# Fitting an antibody to a putative biotin/lipoyl attachment domain

The surface this antibody Fv covers is a patch of strands and loops on a putative biotin/lipoyl attachment domain from Pseudomonadota. It mixes hydrophobic side chains, charged groups and exposed backbone.

Target: MSDIKIDEALWASSIFPEGTLVRWLVPDGASVAAGHGIAVVRIEDALHEITAPSDGRITIVAGENSVVDPGALIATLSE

Starting antibody: VH: QVQLQESGPGLVKPSETLSLTCTVSGFSISKDQWHWVRQAPGKGLEWLGVIYSNGNTNYNTPFTSRLTISVDTSKNQFSLKLSSVTAADTAVYYCARQPSLTRFHWGQGTLVTVSS VL: EIVLTQSPDFQSVTPKEKVTITCRASQSVDQLLHWYQQKPDQSPKLLIKHATQLASGIPSRFSGSGSGTDFTLTINSLEAEDAATYYCQQQLNTELTFGQGTKLEIK

The predicted pose of the binder on its target:
């Protein structure tokens, strides 16, 4: 089981540490391949697609429209 | 790479059930999410529905009473059944894999004509 | 129940001209609005993702703008190969809603 966290580097040009989880591409419990797009976050005026770091089953932690901080845990990935 | 191929009857009689199969090669159907989209002659694209890797489906509202999407993992296939068809269901039917928000791998499309 | 309305439905255009196609959403879709090009007997090809971002391999004469409900696709100097039907598509929710399409033909 591994954590899916939003890369802090996405805030590199921002002084405001908040983002918004805009959309999940996959439902809770879905099986994904490595590199599959799983979520979209907005940081300031830019959308960023988050991808699965490995194969596995997604357990969603952060809901749509929730506030997310740098390094936020948004899901876990299990075999 | 990933290949998708639609198959099924090209002609279906009114009131019968339209049945298509999408055969997937180069990728396991047990992952990702799988769509059916159609395009009536001279018309725009119409999304029909999706099946997710967990077996859940989401159907476009007008089709919820007539549409079934299912998967057969042993054959690496997913299918479409659309019941009670009319001439309005004549279209090119595409299957598609969605690996990201904006990326789709489309099948070749197959024309299905609903006619007596 | 998001509806996307494109304008115009059809346009006959001269090479080298600037072409503008609009898409209006019935409710805000944020920037989750994408533009596709479809030529006869082909599957749709992604041009612009997330309202403004040029897709890989797409010529720079294509550009997109907008957020919320009003979006524009621009072809800055039309080429003959750009004759096609163009669709906007939203993905704010799980339904893949497409606009009705805009057909461009070359004079």
């Amino acid at each position: 089981m591994s954590d899916i966290k939003i890369d802090e580097a996405l805030w590199a040009s921002s002084i405001f540490p908040e983002g918004t989880l805009v959309r999940w591409l996959v439902p809770d419990g879905a099986s994904v391949a490595a590199g599959h797009g799983i979520a979209v976050v907005r940081i300031e005026d830019a959308l960023h697609e988050i991808t699965a770091p490995s194969d596995g089953r997604i357990t969603i932690v952060a809901g749509e429209n929730s506030v997310v901080d740098p390094g936020a845990l948004i899901a876990t990935l299990s075999e | 790479q990933v290949q998708l191929q639609e198959s099924g009857p090209g002609l279906v009689k009114p009131s019968e059930t339209l049945s298509l199969t999408c055969t997937v090669s180069g990728f396991s159907i047990s992952k990702d999410q799988w769509h059916w989209v159609r395009q009536a002659p001279g018309k725009g694209l119409e999304w029909l529905g999706v099946i997710y890797s967990n077996g859940n489906t989401n159907y476009n509202t007008p089709f919820t009473s007539r549409l079934t999407i299912s998967v057969d993992t042993s054959k690496n296939q997913f299918s479409l059944k659309l019941s009670s068809v009319t001439a309005a269901d004549t279209a090119v039917y595409y299957c598609a894999r969605q690996p990201s928000l904006t990326r789709f791998h489309w099948g070749q499309g197959t024309l299905v004509t609903v006619s007596s | 129940e998001i509806v996307l309305t494109q304008s115009p439905d059809f346009q006959s255009v001269t090479p080298k001209e600037k072409v503008t196609i609009t898409c209006r959403a019935s409710q805000s879709v944020d920037q989750l609005l994408h533009w596709y090009q479809q030529k006869p007997d082909q599957s749709p090809k992604l041009l612009i993702k997330h309202a403004t971002q040029l897709a890989s391999g797409i010529p720079s004469r294509f550009s997109g703008s907008g957020s919320g409900t009003d979006f524009t696709l621009t072809i800055n100097s039309l080429e003959a190969e750009d004759a096609a039907t163009y669709y906007c598509q939203q993905q704010l929710n799980t339904e893949l809603t497409f606009g009705q399409g805009t057909k461009l033909e070359i004079k």

Antibody residues carry H: (heavy) or L: (light), target residues have no prefix, and numbering runs sequentially along each chain. Every structure and outcome here is computed, with no experiment behind it. Each candidate mutates the working design, the best so far.

## Glycine in place of H:Ser100, lysine in place of L:Gln31, alanine in place of L:Thr94

H:Ser100 grazes Leu25, Gly37 and Glu49, L:Gln31 rests against Leu47, and L:Thr94 brushes Arg23. Predicted affinity hardly moves, so the starting design stays. The replacements keep similar contacts, although H:Asp32 loses some of its hold on Ser31 and His36.

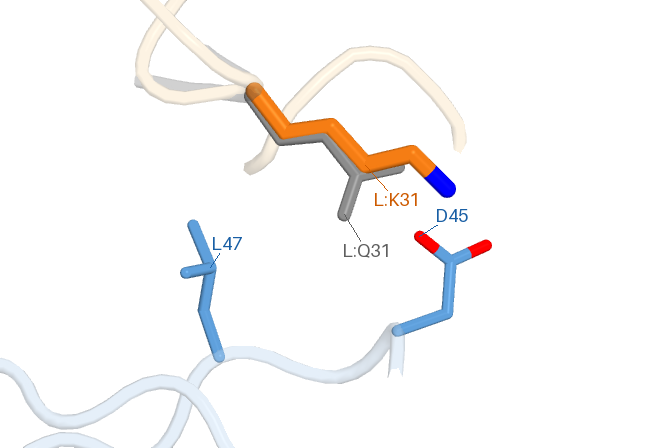
Lysine in place of L:Gln31 near Asp45 and Leu47, with the old side chain gray, the new one orange and target residues blue. Only one of the repeated predictions is pictured each time, with dashes for its possible hydrogen bonds; only those that persist from model to model count as bonds in the text.

## Isoleucine in place of H:Lys31, asparagine in place of H:Gln33

H:Lys31 lies against Val32 and Ala33 and forms a salt bridge with Asp55, while H:Gln33 hydrogen-bonds to Leu25's backbone. The pair comes out behind in the prediction. The packing and Leu25 bond survive, but the salt bridge goes, as do backbone bonds from H:Asp32 to Ser31 and H:Gln98 to His36. These losses may together outweigh new contacts with His36 and Pro27.

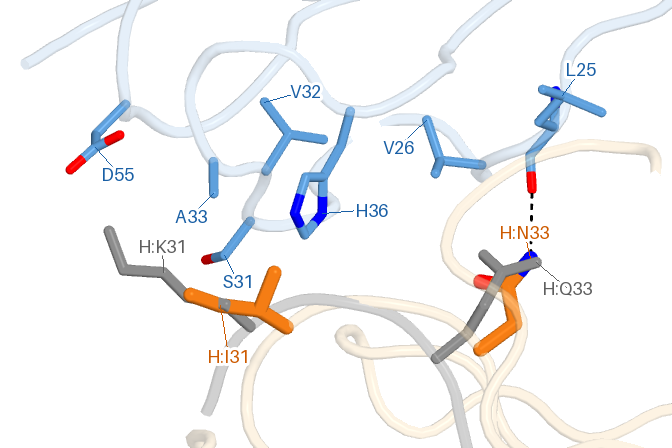
Isoleucine in place of H:Lys31 and asparagine in place of H:Gln33, near Leu25, Val32 and Asp55.

## Histidine in place of H:Asp32, phenylalanine in place of both H:Tyr52 and L:Gln31

H:Asp32 hydrogen-bonds to Ser31 and His36, H:Tyr52 covers Pro27, and L:Gln31 meets Leu47. Predicted affinity falls sharply, and no reliable pose emerges. Histidine may suit His36 poorly as a partner, but the mutations cannot be judged separately.

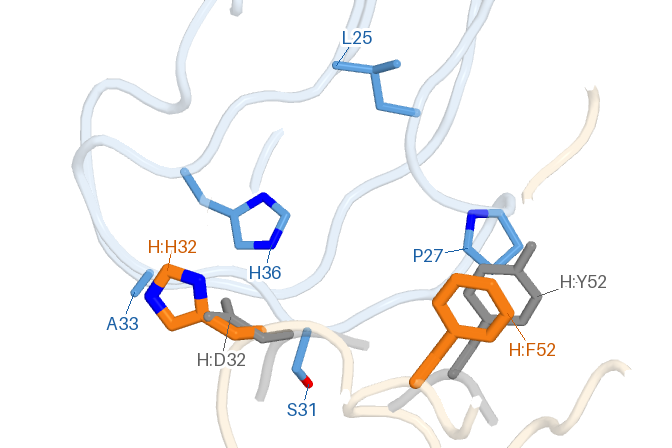
Histidine in place of H:Asp32 and phenylalanine in place of H:Tyr52, near Pro27, Ser31 and His36.

## Isoleucine in place of H:Pro99, proline in place of L:Gln91

Both original residues bond through their backbones, H:Pro99 to Gly37 and L:Gln91 to Arg23. This candidate is expected to reduce affinity. Isoleucine keeps the Gly37 bond and adds one to His36, but Arg23 loses its bonds to both the mutated light-chain position and L:Asn93. The rigid proline may distort that loop.

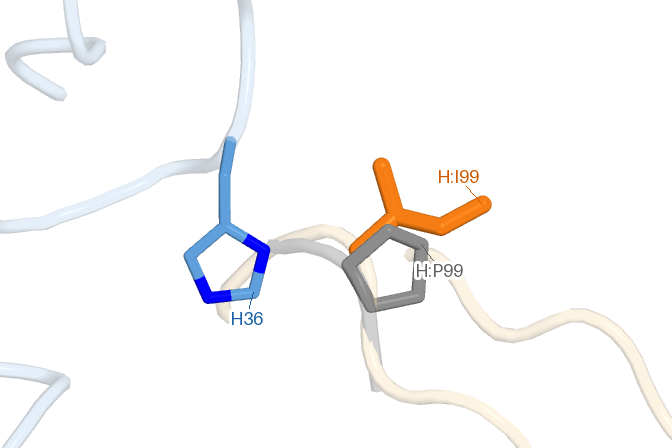
Isoleucine in place of H:Pro99, beside His36.

## Serine in place of H:Asn56, alanine in place of L:Thr94

H:Asn56 has no lasting target contact, and L:Thr94 only brushes Arg23. Predicted affinity rises, and both mutations enter the working design. Serine grazes Pro27 and alanine grazes Arg23, contacts too faint to explain the gain.

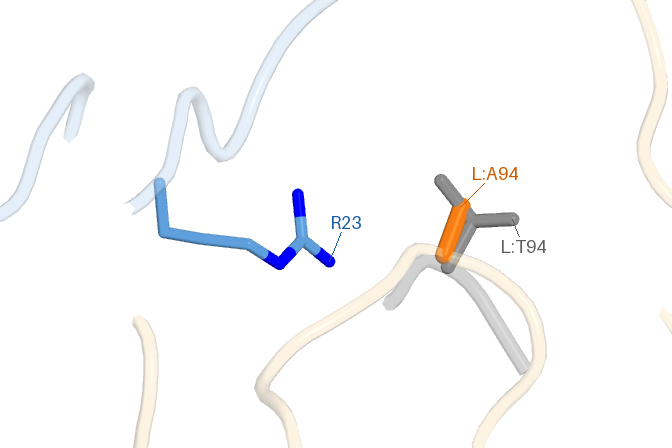
Alanine in place of L:Thr94, beside Arg23.

## Threonine in place of L:Asn93

The backbone of L:Asn93 hydrogen-bonds to Arg23. The prediction is about level, so asparagine stays. Threonine merely skims Arg23, while L:Leu32 gains packing there, perhaps offsetting the lost bond.

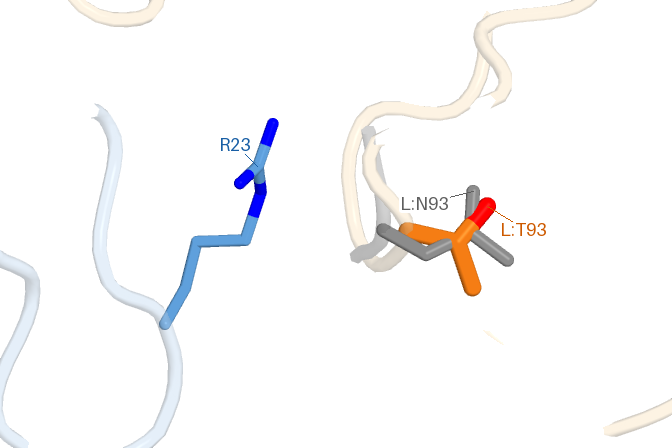
Threonine in place of L:Asn93, beside Arg23.

## Tryptophan in place of H:Asn54

H:Asn54 hydrogen-bonds to the backbone of Asp28. This candidate comes out far behind in the prediction and cannot be placed with confidence. The bulky ring probably crowds a turn where a small amide fits and bonds.

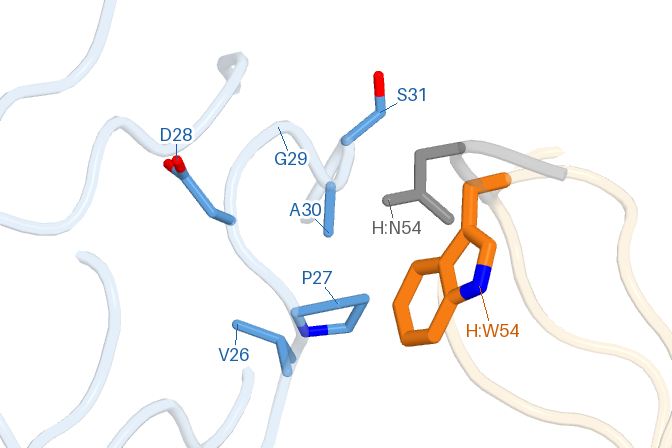
Tryptophan in place of H:Asn54, near Pro27, Asp28 and Gly29.

## Lysine in place of L:Gln31

L:Gln31 leans on Leu47. Predicted affinity is essentially unchanged, and glutamine remains. Lysine adds a hydrogen bond to Asp45's backbone and preserves the packing, suggesting that either long side chain serves here.

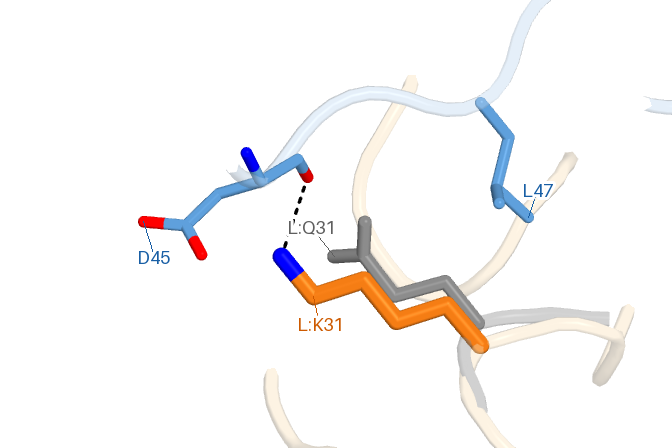
Lysine in place of L:Gln31, near Asp45 and Leu47.

## Asparagine in place of H:Gln33, threonine in place of L:Asn93, leucine in place of L:Glu95

H:Gln33 bonds to Leu25's backbone and L:Asn93 to Arg23, while L:Glu95 makes no consistent contact. The combination is expected to enhance affinity and becomes the working design.

Asparagine retains the Leu25 bond, and H:Phe27 and H:Pro99 now press against His36. Threonine and L:Leu92 lack the earlier bonds to Arg23, and the new leucine finds no steady partner. Closer packing around His36 may account for the gain, though no single mutation can claim it.

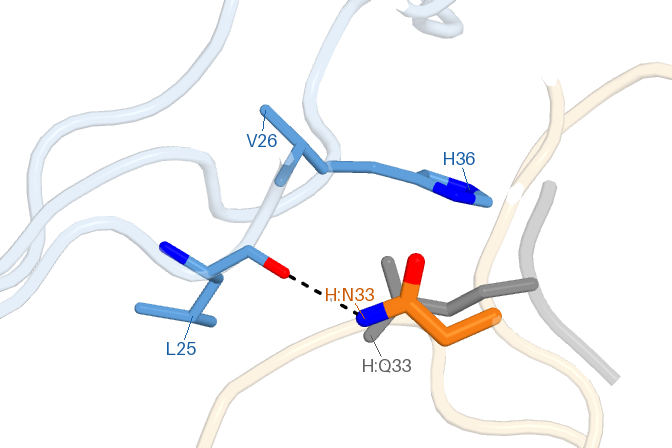
Asparagine in place of H:Gln33, near Leu25, Val26 and His36.

## Serine in place of H:Phe27, tryptophan in place of H:Ser56, arginine in place of L:Thr93

H:Phe27 covers Ala33 and His36, while H:Ser56 and L:Thr93 lightly touch Pro27 and Arg23, respectively. Predicted affinity drops steeply, leaving no trustworthy pose. Removing the ring beside His36 could be responsible, as could added bulk at Pro27 or positive charge near Arg23.

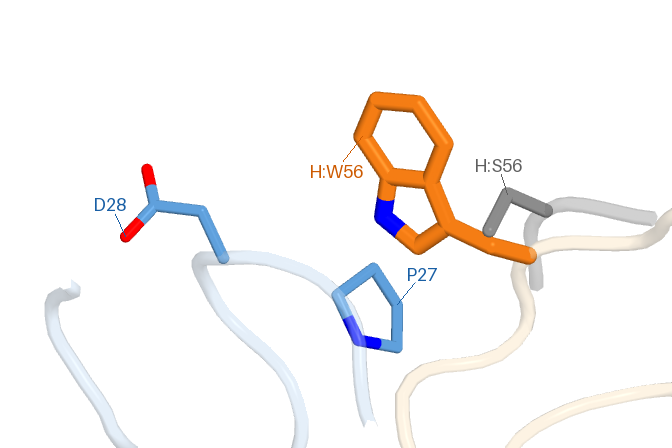
Tryptophan in place of H:Ser56, overlaid on the earlier pose near Pro27 and Asp28.

## Tryptophan in place of H:Asn33, leucine in place of H:Ser56

H:Asn33 bonds to Leu25's backbone, and H:Ser56 just reaches Pro27. The prediction puts this pair far behind. Tryptophan lies against Leu25 and Val26, and leucine against Pro27, but the hydrogen bond is gone. Extra hydrophobic contact seems a poor substitute for satisfying that backbone.

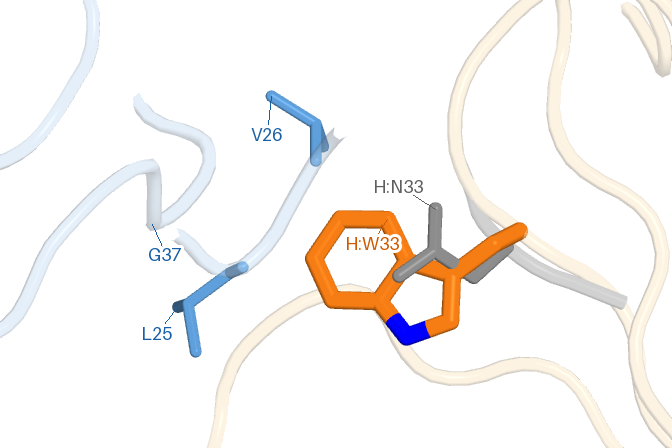
Tryptophan in place of H:Asn33, near Leu25, Val26 and Gly37.

## Asparagine in place of H:Asp32, arginine in place of H:Pro99, isoleucine in place of H:Leu101

H:Asp32 hydrogen-bonds to His36, and H:Pro99 sits against His36 while bonding to Gly37. H:Leu101 contacts Leu25 and Val40 and bonds through its backbone to Glu49. Predicted affinity falls. Isoleucine extends its packing to Arg23 and Glu49, but asparagine only grazes His36, and arginine trades proline's contacts for a backbone bond to His36. A looser fit around His36 and Gly37 is a plausible cause.

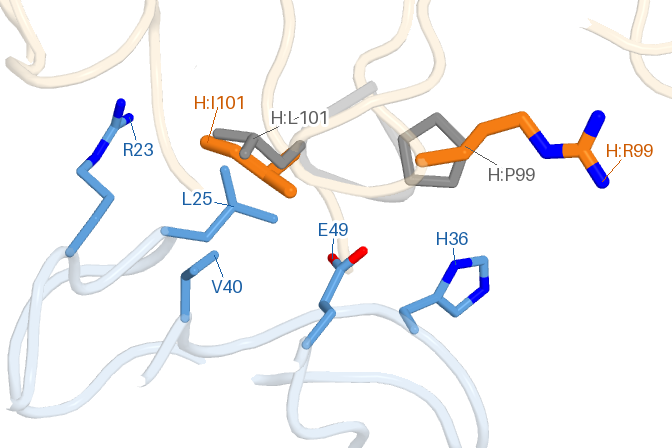
Isoleucine in place of H:Leu101 and arginine in place of H:Pro99, near Leu25, His36 and Val40.

## Isoleucine in place of H:Lys31

H:Lys31 now rests against Ser31, Val32 and Ala33, without its original salt bridge. The mutation comes out ahead in the prediction and is carried forward. Isoleucine covers Val32 and Ala33, while L:Leu32 gains contact with Val40 and L:His50 with Leu47.

With no salt bridge to sacrifice, a hydrophobic side chain probably suits this patch better. The same isoleucine paired with H:Asn33 falls behind on the starting design, so context appears to matter.

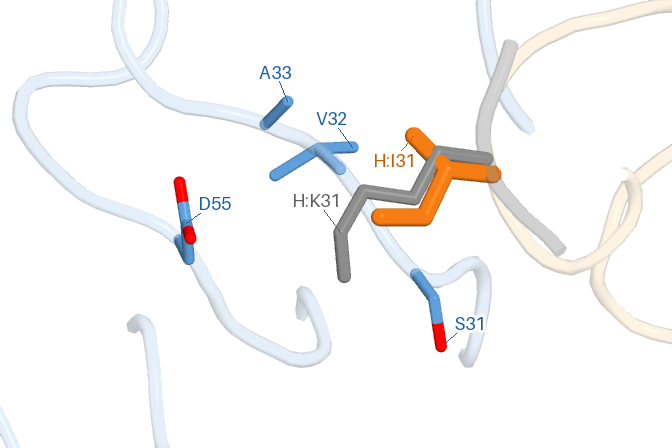
Isoleucine in place of H:Lys31, near Val32, Ala33 and Asp55.

## Glycine in place of both H:Tyr52 and L:Leu92, asparagine in place of L:Asp30

H:Tyr52 covers Pro27, L:Leu92 skims Val22 and Arg23, and L:Asp30 forms a salt bridge with Arg42. These mutations are expected to reduce affinity greatly, and the pose is uncertain. Losing a ring and a charge pair while making loops more flexible may remove too much support.

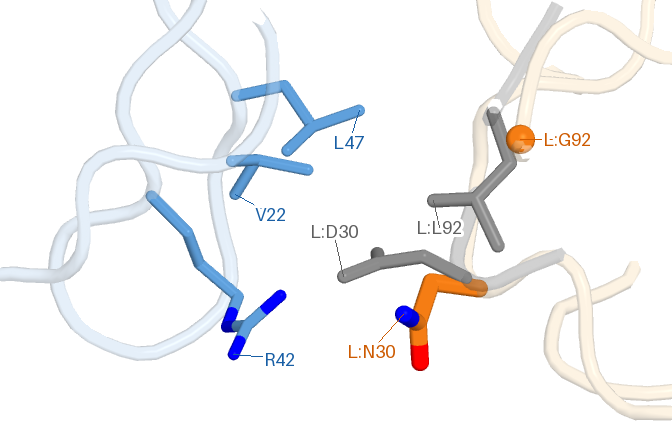
Asparagine in place of L:Asp30 and glycine in place of L:Leu92, overlaid on the earlier pose near Val22, Arg42 and Leu47.

## Lysine in place of H:Ile31, arginine in place of H:Gln98, alanine in place of L:Leu95

H:Ile31 sits on Val32 and Ala33, while the other two have no regular target partner. Predicted affinity plunges, with no dependable pose. Restoring lysine undoes an earlier gain, and the other mutations may disturb loop shape, but contacts cannot settle this.

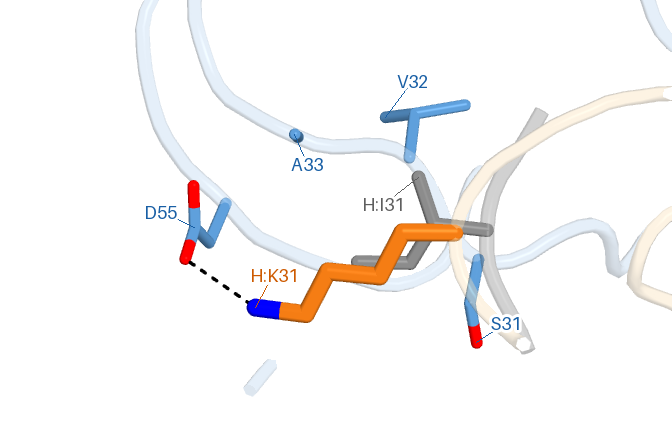
Lysine in place of H:Ile31, near Val32, Ala33 and Asp55.

## What this target wants

The best design comes out far ahead of the start in the prediction. Its new residues are H:Ile31, H:Asn33, H:Ser56, L:Thr93, L:Ala94 and L:Leu95.

Final antibody: VH: QVQLQESGPGLVKPSETLSLTCTVSGFSISIDNWHWVRQAPGKGLEWLGVIYSNGSTNYNTPFTSRLTISVDTSKNQFSLKLSSVTAADTAVYYCARQPSLTRFHWGQGTLVTVSS VL: EIVLTQSPDFQSVTPKEKVTITCRASQSVDQLLHWYQQKPDQSPKLLIKHATQLASGIPSRFSGSGSGTDFTLTINSLEAEDAATYYCQQQLTALLTFGQGTKLEIK

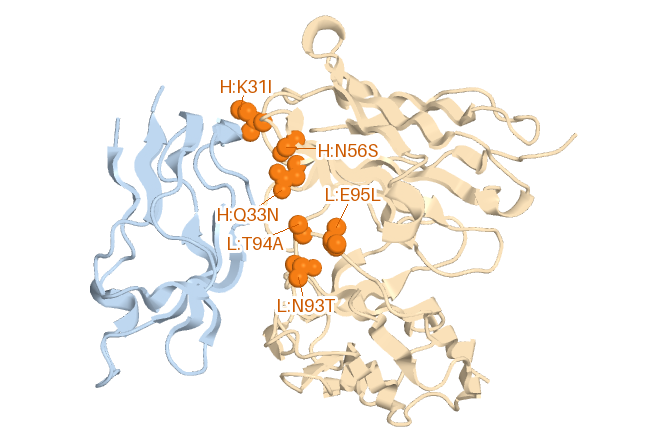
The final complex, with the target pale blue, the antibody pale orange and mutated side chains as orange spheres.

The predictions favor small amides facing exposed target backbone, H:Asn33 at Leu25 and H:Asn54 at Asp28, and, in this background, hydrophobic H:Ile31 over Val32 and Ala33. They also favor surrounding His36 with aromatic H:Phe27, acidic H:Asp32 and compact H:Pro99, although that evidence comes from combined mutations.

The favored interface keeps aromatic H:Tyr52 on Pro27, aliphatic H:Leu101 on Leu25 and Val40, and acidic L:Asp30 against Arg42. The light chain also packs around Leu47 and offers backbone bonds to Arg23.

The predictions argue against tryptophan in place of H:Asn54 and, less directly, against bulk at H:Asn33, proline at L:Gln91 or stripping away the aromatic rings. Added contacts alone do not reliably raise predicted affinity.